Mutation trials on an antibody Fv against an AsnC/Lrp domain protein

The target was the transcription regulator AsnC/Lrp ligand binding domain-containing protein from the TACK group.

Target sequence: MILVSACVLIRTSHGKFKEAVERIQQIKGVARVFPVLGRYDAVADVECPSISELGSTVVRISRLAGVVFTETLVEVQKQE

Starting Fv, numbered sequentially along each chain: VH: QVQLVQSGAEVKKPGASVKVSCKGSGYDFTSKQIHWVRQAPGQRLEWIGEISPLFGTARYNQKFKGRVTLTVDISASTAYMELSSLRSEDTAVYYCARLYGTYYPTFIWGQGTLVTVSS VL: DVVMTQSPLSLPVTPGEPASISCRSSQSLVDSFGDTDLNWYLQKPGQSPQLLIYGVSNRASGVPDRFSGSGSGTDFTLKISRVEAEDVGVYYCMQWLDGRMTFGQGTKVEIK

In silico complex, binder last:
């Protein structure tokens, strides 16, 4: 199985931060979500079997109530 | 290994309170909510509530509203469920559970804690 | 709140026979992306529940081919093509579309 890893940078609207993060934590493909300081409010680590499923996970995050903007950074696979 | 280890069995009288602990190991304790579920003898699994260790935010089944309190101690990687004003019908095995793996809705369950409320 | 209703509640079987368990939800389990959040668990005697089927029809890792799931919307079925002695236990349908774990009443499968 090919495992695709990414991090998703998440901007939430005022008053929706905790609710959105709690929903994101339970979305399939999301390994963890943690708060950050800066331009974004949270980062999600995402692990999926394929690019197609990664796209689905990202869309699920981006469509949640309270999620204003996302940016996805896909991990470049390392060869050992 | 991801593990949830719960406190031992308890015997309580009606009207008392019980506090069950659930210690997590092998993962980032704040990464996932801890769910609490009970099963009375011969009865269905019943969701009690969940807590986000990240924020300490709890959500409860309305059936238990006012009697259950969920808390966490992040430094100890431990979640707690306290149920007050115990009744005989609260006799059950109480489980904690958290989502395991990222893509499938698989839960890792604690071993369960039997709470017996004797009249 | 979602209500999950299973039938039958008791299912005595002879080893090698098929078994069929139905689950009905009080509202659609289809999410806004078209995926259906209906899962099946087996609780063997003295054990915590273990995932069998997720998303209606997908077998969890290590689950034998004799287990299959089907259904849509509000009506779902778990089938065991040939029941084995190790399949004894209580089977639950479960949804958590709203973040709450809601289980059916359970179907006790036992050898007669």
């Amino acid at each position: 199985m090919i495992l695709v890893s990414a991090c998703v940078l998440i901007r939430t609207s005022h008053g929706k931060f905790k609710e959105a993060v709690e929903r994101i934590q339970q979305i399939k493909g999301v390994a963890r979500v943690f708060p950050v300081l800066g331009r974004y409010d949270a980062v999600a680590d995402v692990e999926c079997p394929s690019i197609s499923e990664l796209g689905s996970t990202v869309v699920r995050i981006s469509r949640l109530a309270g999620v204003v903007f996302t940016e996805t950074l896909v991990e470049v696979q390392k060869q050992e | 290994q991801v593990q949830l280890v719960q406190s031992g069995a308890e015997v309580k009288k009606p009207g008392a309170s019980v506090k069950v602990s659930c210690k997590g190991s092998g993962y980032d304790f704040t990464s996932k909510q801890i769910h609490w579920v009970r099963q009375a003898p011969g009865q269905r699994l019943e969701w009690i509530g969940e807590i986000s260790p990240l924020f300490g935010t709890a959500r409860y089944n309305q059936k238990f509203k006012g009697r259950v309190t969920l808390t966490v101690d992040i430094s100890a990687s431990t979640a707690y469920m306290e149920l007050s004003s115990l009744r005989s019908e609260d006799t059950a095995v109480y489980y904690c559970a958290r989502l395991y793996g990222t893509y499938y809705p698989t839960f890792i369950w604690g071993q369960g804690t039997l709470v017996t409320v004797s009249s | 709140d979602v209500v999950m209703t299973q039938s039958p509640l008791s299912l005595p079987v002879t080893p090698g026979e098929p078994a069929s368990i139905s689950c009905r939800s009080s509202q659609s389990l289809v999410d806004s992306f078209g995926d259906t959040d209906l899962n099946w668990y087996l609780q063997k005697p003295g054990q915590s529940p273990q995932l069998l089927i997720y998303g209606v029809s997908n077998r969890a890792s290590g689950v034998p081919d004799r287990f299959s799931g089907s259904g849509s919307g509000t009506d779902f079925t778990l089938k065991i093509s040939r029941v084995e002695a190790e399949d004894v236990g209580v089977y639950y349908c479960m949804q958590w579309l709203d973040g709450r774990m809601t289980f059916g009443q359970g179907t006790k499968v036992e050898i007669k």

Nothing was measured at the bench; all structures and outcomes below are computed predictions.

Trial 1. Heavy glutamine 33 to threonine with heavy threonine 57 to histidine: a worse predicted binder than the starting design, which served as the reference. Heavy Gln33 had hydrogen-bonded to target Gln25 and the backbone of target Glu22, whereas the shorter threonine only grazed the target. Heavy His57 kept its predecessor's hydrogen bond to target Glu22, so suspicion fell mainly on heavy position 33.

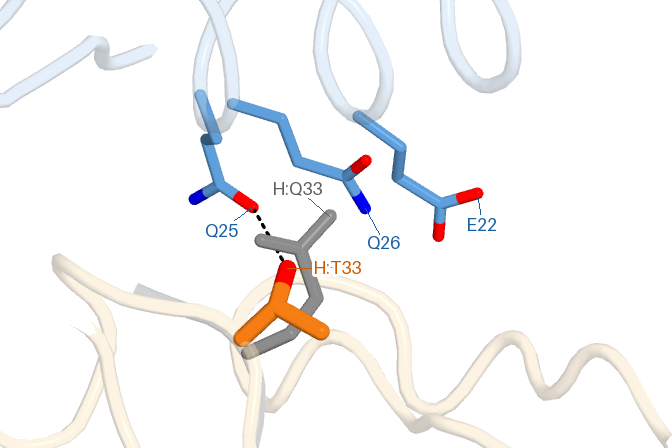
Heavy glutamine 33 to threonine beside target Glu22, Gln25 and Gln26, with the old side chain gray, the new one orange and target residues blue. The close-ups each come from a single predicted structure, whose polar contacts are dashed; the text counts only contacts that most of the models share.

Trial 2. Carrying heavy tyrosine 103 to phenylalanine, the binder was predicted to attach about as firmly as the reference. The CDR-H3 ring still lay against target Lys28, Cys48, Pro49 and Glu53, losing only target Gly29. The hydroxyl appeared dispensable, but the mutation was not kept.

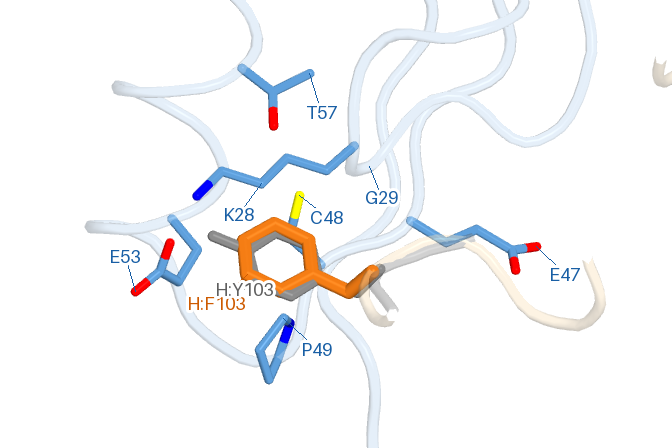
Heavy tyrosine 103 to phenylalanine with target Lys28, Gly29, Cys48, Pro49 and Glu53.

Trial 3. The heavy proline 105 to glutamine variant was expected to bind more avidly than the reference, and replaced it. Proline had made no lasting contact. Glutamine, longer and able to donate hydrogen bonds, bonded to the backbone of target Gln26 and rested against target Lys28. This apparently outweighed losses elsewhere, including the salt bridge from heavy Asp28 to target Arg32.

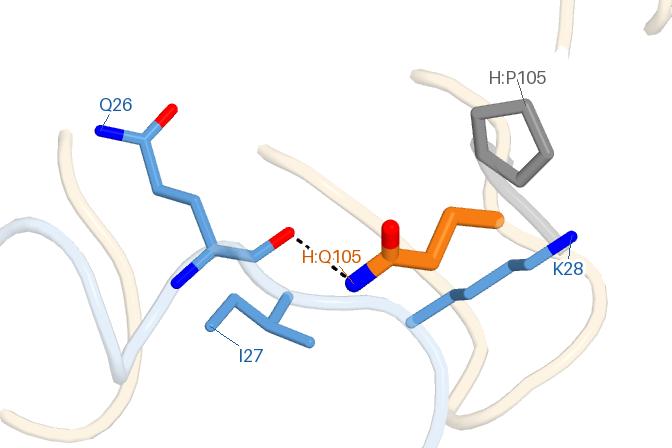
Heavy proline 105 to glutamine with target Gln26, Ile27 and Lys28.

Trial 4 examined heavy leucine 54 to valine with heavy tyrosine 103 to glutamate. Predicted binding was greatly diminished. Heavy Val54 still touched target Pro35, but heavy Glu103 gave up the surface the ring had covered and only brushed target Lys28. Removing the aromatic face was the likelier cause, and a negative charge near the lysine did not seem to compensate.

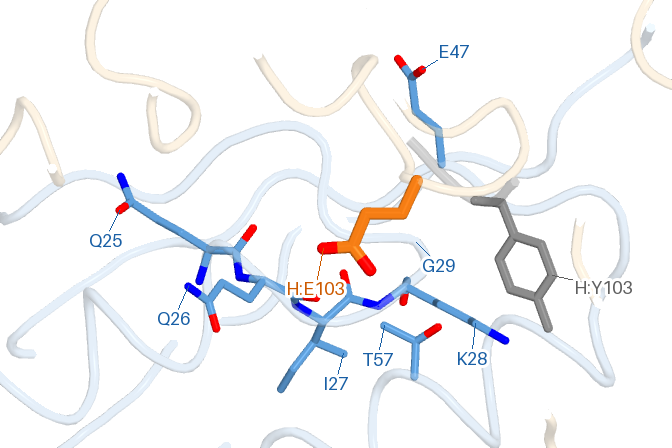
Heavy tyrosine 103 to glutamate with target Lys28, Gly29 and Glu47.

Trial 5. Heavy glutamine 33 to tyrosine with light aspartate 35 to serine: a far worse binder in the prediction. Heavy Tyr33 hydrogen-bonded to target Gln26 but dropped the bonds to target Glu22 and Gln25. Neutral light Ser35 could not keep the salt bridges to target Lys28 and Arg60, although light Asp37 picked up the lysine. Either loss could have mattered.

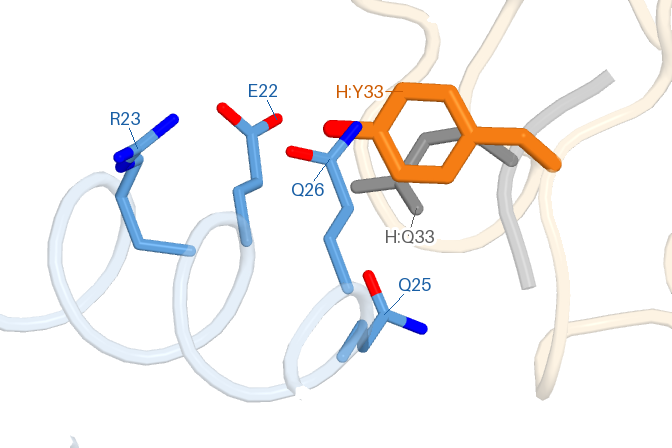
Heavy glutamine 33 to tyrosine with target Glu22, Gln25 and Gln26.

Trial 6. Carrying heavy tyrosine 103 to isoleucine and light phenylalanine 33 to aspartate, the binder was modelled as attaching much less firmly. Heavy Ile103 reached only target Pro49. Light Phe33, in CDR-L1, had lain across target Val59, Arg60 and Arg63, while aspartate engaged only Arg60. Its new salt bridge seemed a poor exchange for the broad packing of both rings.

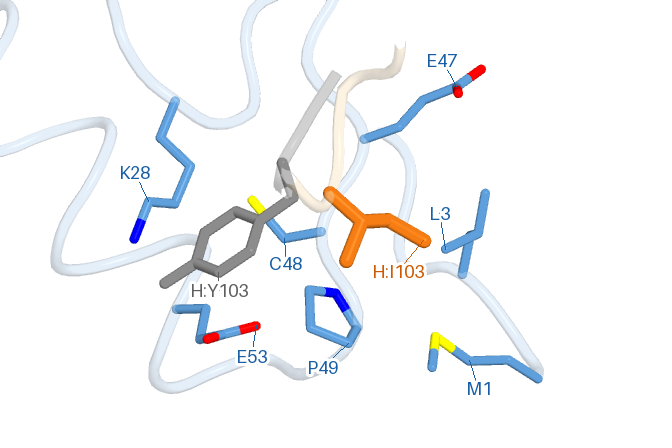
Heavy tyrosine 103 to isoleucine with target Lys28, Cys48, Pro49 and Glu53.

Trial 7. The variant with heavy serine 31 to aspartate and light serine 32 to glutamate was predicted to bind more avidly, and became the reference. Heavy Asp31 kept a backbone hydrogen bond to target Gln25 and added a salt bridge to target Arg32. Light Glu32 paired with target Arg63 from a previously idle position, and heavy His35 and Glu50 gained hydrogen bonds to target Gln26. Both acids met arginines without sacrificing a ring, a plausible advantage, though their contributions were not separated.

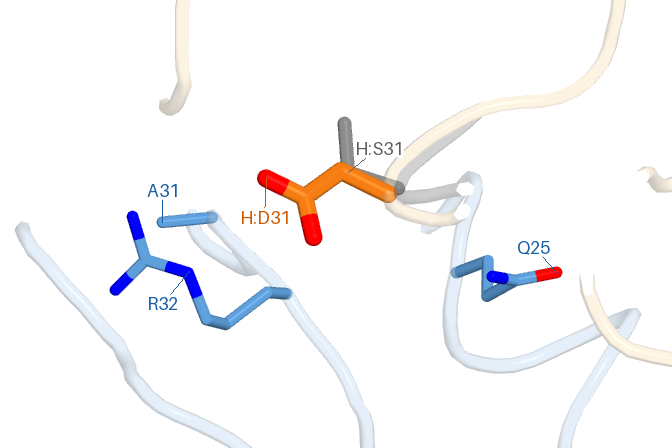
Heavy serine 31 to aspartate with target Gln25, Ala31 and Arg32.

Trial 8 examined heavy tyrosine 103 to phenylalanine, light tryptophan 96 to phenylalanine and light glycine 99 to leucine. Computed binding fell sharply. In CDR-L3, contact with target Gln26 passed from light position 96 to light Leu99, and heavy His35 lost its hydrogen bond to that glutamine. Heavy Phe103 retained only target Cys48 and Pro49. Since it had been tolerated alone, the light mutations probably disturbed the fit.

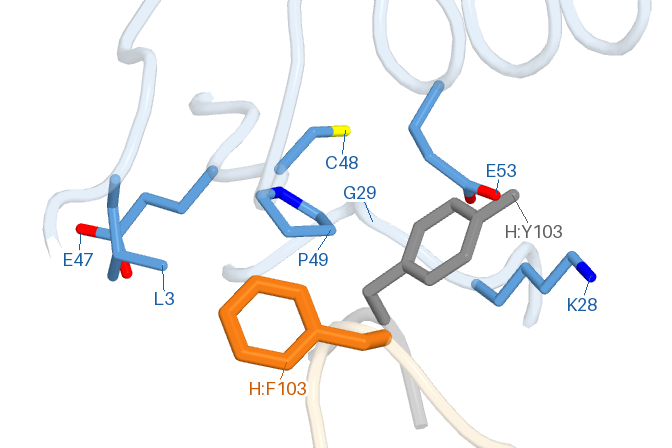
Heavy tyrosine 103 to phenylalanine with target Lys28, Cys48, Pro49 and Glu53.

Trial 9. Heavy tyrosine 103 to isoleucine, heavy tyrosine 104 to asparagine and light phenylalanine 33 to aspartate: a much worse predicted binder. Heavy Ile103 again touched only target Pro49, which heavy position 104 no longer reached. Light Asp33 paired with target Arg60 but left target Val59. Additional CDR-L1 salt bridges to target Lys28 and Arg60 apparently could not replace the aromatic packing.

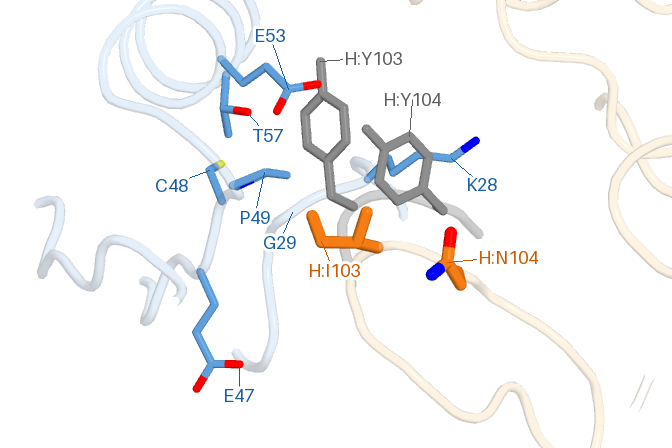
Heavy tyrosine 103 to isoleucine and tyrosine 104 to asparagine with target Lys28, Cys48, Pro49 and Glu53.

Trial 10. Carrying heavy tyrosine 103 to arginine, heavy glutamine 105 to tryptophan and light phenylalanine 33 to aspartate, the binder was expected to attach far less firmly. Heavy Arg103 and light Asp33 traded broad ring contacts for salt bridges to target Glu53 and Arg60, respectively. Heavy Trp105 lay along target Gln26, Ile27 and Lys28 but lacked the backbone hydrogen bond. Each mutation removed something, so none could be blamed alone.

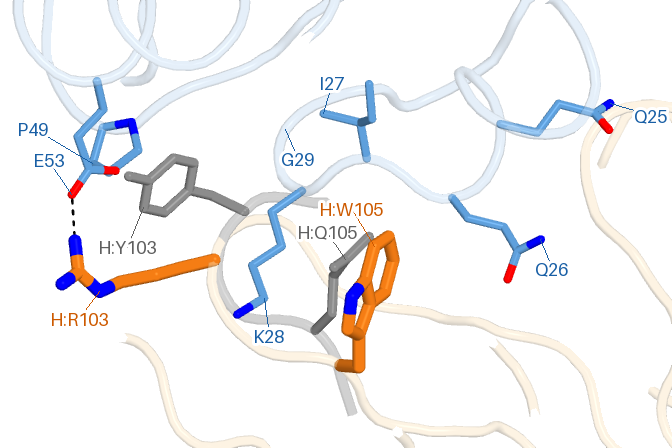
Heavy tyrosine 103 to arginine and glutamine 105 to tryptophan with target Gln26, Ile27, Lys28 and Glu53.

Trial 11. The variant with heavy tyrosine 103 to phenylalanine and light glycine 99 to leucine was predicted to bind less avidly than the reference. Heavy Phe103 preserved all the tyrosine's contacts, while light Leu99 took the place of light Trp96 against target Gln26. Together with trial 2, this pointed to the leucine, perhaps through its bulk or the loss of glycine's backbone freedom.

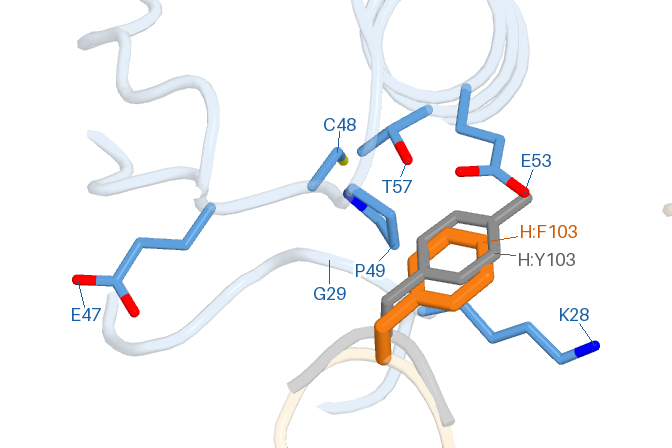
Heavy tyrosine 103 to phenylalanine with target Lys28, Gly29, Cys48, Pro49 and Glu53.

Trial 12 examined heavy glutamine 105 to glycine. Modelled binding was diminished. The hydrogen bond to the backbone of target Gln26 and the contact with target Lys28 disappeared, with no other contact changes. This suggested that the gain in trial 3 came from the glutamine side chain and not merely from removing proline.

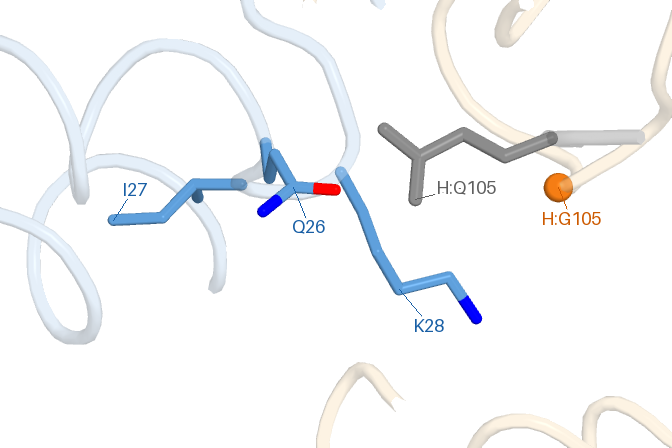
Heavy glutamine 105 to glycine with target Gln26, Ile27 and Lys28.

Trial 13. Heavy serine 52 to lysine, heavy phenylalanine 55 to leucine and heavy tyrosine 103 to histidine: a far worse binder, as computed. In CDR-H2, heavy Lys52 lost the hydrogen bond to target Gln25, and heavy Leu55 no longer reached the hydrophobic target residues Phe17, Val21 and Pro35. The smaller, more polar ring of heavy His103 touched only target Pro49. Heavy Gln33 and His35 also lost hydrogen bonds, leaving the damage too widespread to assign.

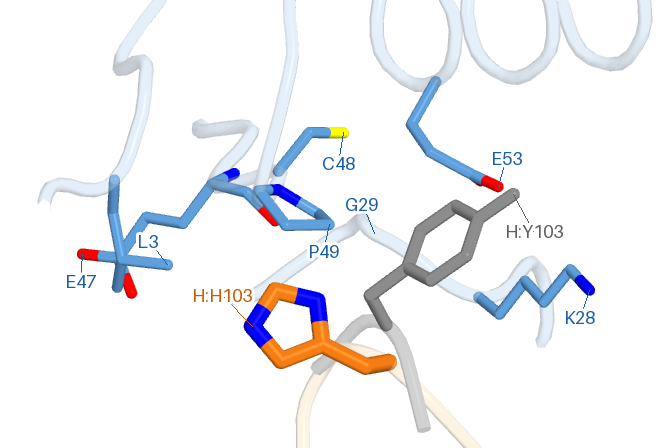
Heavy tyrosine 103 to histidine with target Lys28, Cys48, Pro49 and Glu53.

Trial 14. Carrying heavy tyrosine 100 to threonine, heavy tyrosine 103 to phenylalanine and light tryptophan 96 to phenylalanine, the binder was predicted to attach more firmly, and became the reference. Heavy position 100 had no persistent target contact before or after, heavy Phe103 matched the tyrosine's contacts, and light Phe96 only skimmed target Gln26. Some CDR-H2 contacts with target Gln25 and Pro35 were lost. The contacts did not explain the gain; an indirect effect on loop shape was possible.

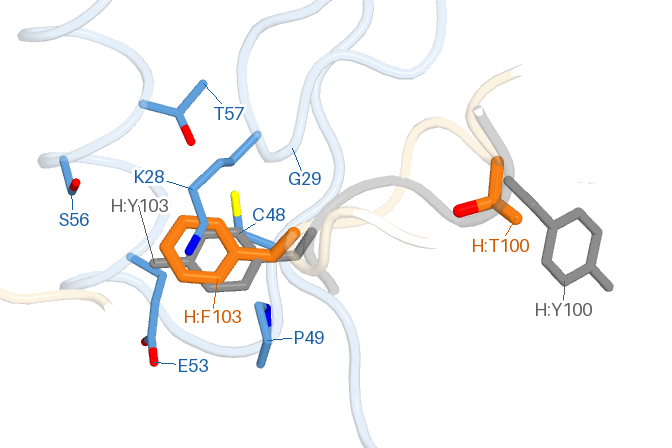
Heavy tyrosine 103 to phenylalanine and tyrosine 100 to threonine with target Lys28, Pro49, Glu53, Ser56 and Thr57.

Trial 15. The variant with heavy glutamine 33 to phenylalanine, heavy glutamine 105 to aspartate and light phenylalanine 33 to aspartate was expected to bind much less avidly. Heavy Phe33 sat against the target helix but could not reproduce glutamine's hydrogen bonds. Heavy Asp105, shorter and lacking a side-chain donor, lost the bond to target Gln26. Light Asp33 paired with target Arg60 and Arg63 but left target Val59, while light Asp35 lost its salt bridge to target Lys28. Any of these losses may have contributed.

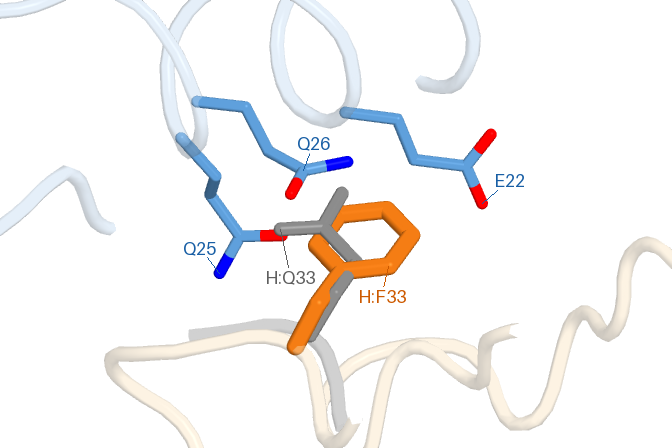
Heavy glutamine 33 to phenylalanine with target Glu22, Gln25 and Gln26.

Trial 16 examined light aspartate 37 to leucine. Predicted binding was greatly reduced. The aspartate had formed a salt bridge with target Lys28, whereas leucine found no stable partner on the target. Heavy Glu50 also lost its hydrogen bond to target Gln26, though heavy Gly101 gained a backbone bond to target Val30. As a lone mutation, this showed the position's importance in the model, most likely for balancing the lysine's charge.

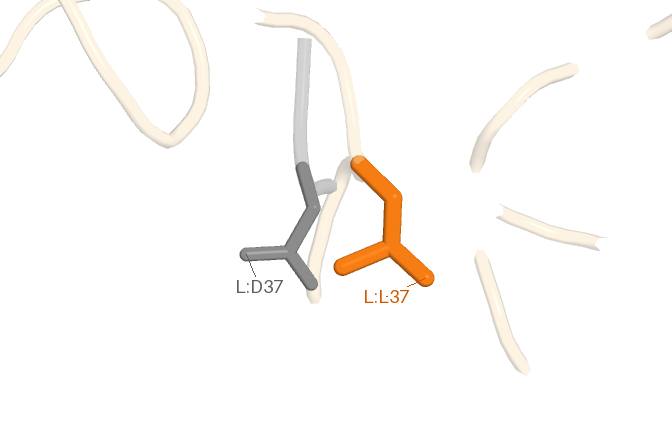
Light aspartate 37 to leucine, with the old binder laid onto the new pose and no target residue near enough to be drawn.

The best design was that of trial 14, predicted to bind far better than the start and with a confidently modelled interface. Its new residues were heavy Asp31, Thr100, Phe103 and Gln105, and light Glu32 and Phe96.

Final Fv: VH: QVQLVQSGAEVKKPGASVKVSCKGSGYDFTDKQIHWVRQAPGQRLEWIGEISPLFGTARYNQKFKGRVTLTVDISASTAYMELSSLRSEDTAVYYCARLTGTFYQTFIWGQGTLVTVSS VL: DVVMTQSPLSLPVTPGEPASISCRSSQSLVDEFGDTDLNWYLQKPGQSPQLLIYGVSNRASGVPDRFSGSGSGTDFTLKISRVEAEDVGVYYCMQFLDGRMTFGQGTKVEIK

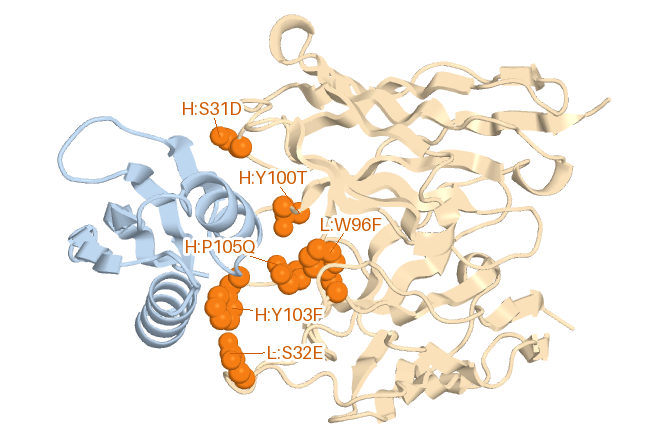
The final complex, with the target pale blue, the binder pale orange and side chains that differ from the start as orange spheres.

Against this target, the predictions favored aromatic packing supported by hydrogen bonds and acids. Heavy position 103 suited tyrosine or phenylalanine, lying over target Lys28, Gly29, Cys48, Pro49 and Glu53. Heavy Phe55 covered target Phe17 and Val21, and light Phe33 covered target Val59 and Arg60. Every variant that put another kind of side chain at these sites fared far worse, although all carried additional mutations.

Glutamine was preferred at heavy positions 33 and 105, where its amide reached the target backbone at Glu22 and Gln26, while heavy His35 and Glu50 also bonded to target Gln26. Acids suited the target's basic residues: light Asp37 and Asp35 faced target Lys28, light Asp31 and Asp35 faced target Arg60, and heavy Asp31 faced target Arg32. Light Glu32 was less certain, since its salt bridge was absent from the final model. Single mutations gave the clearest support to heavy Gln105 and light Asp37.

The predictions argued against trading an interface ring for a salt bridge, replacing the hydrogen-bonding glutamines with shorter or aromatic residues, removing the acids around target Lys28, and putting leucine in place of light Gly99. They favored added charge where the existing rings stayed in place.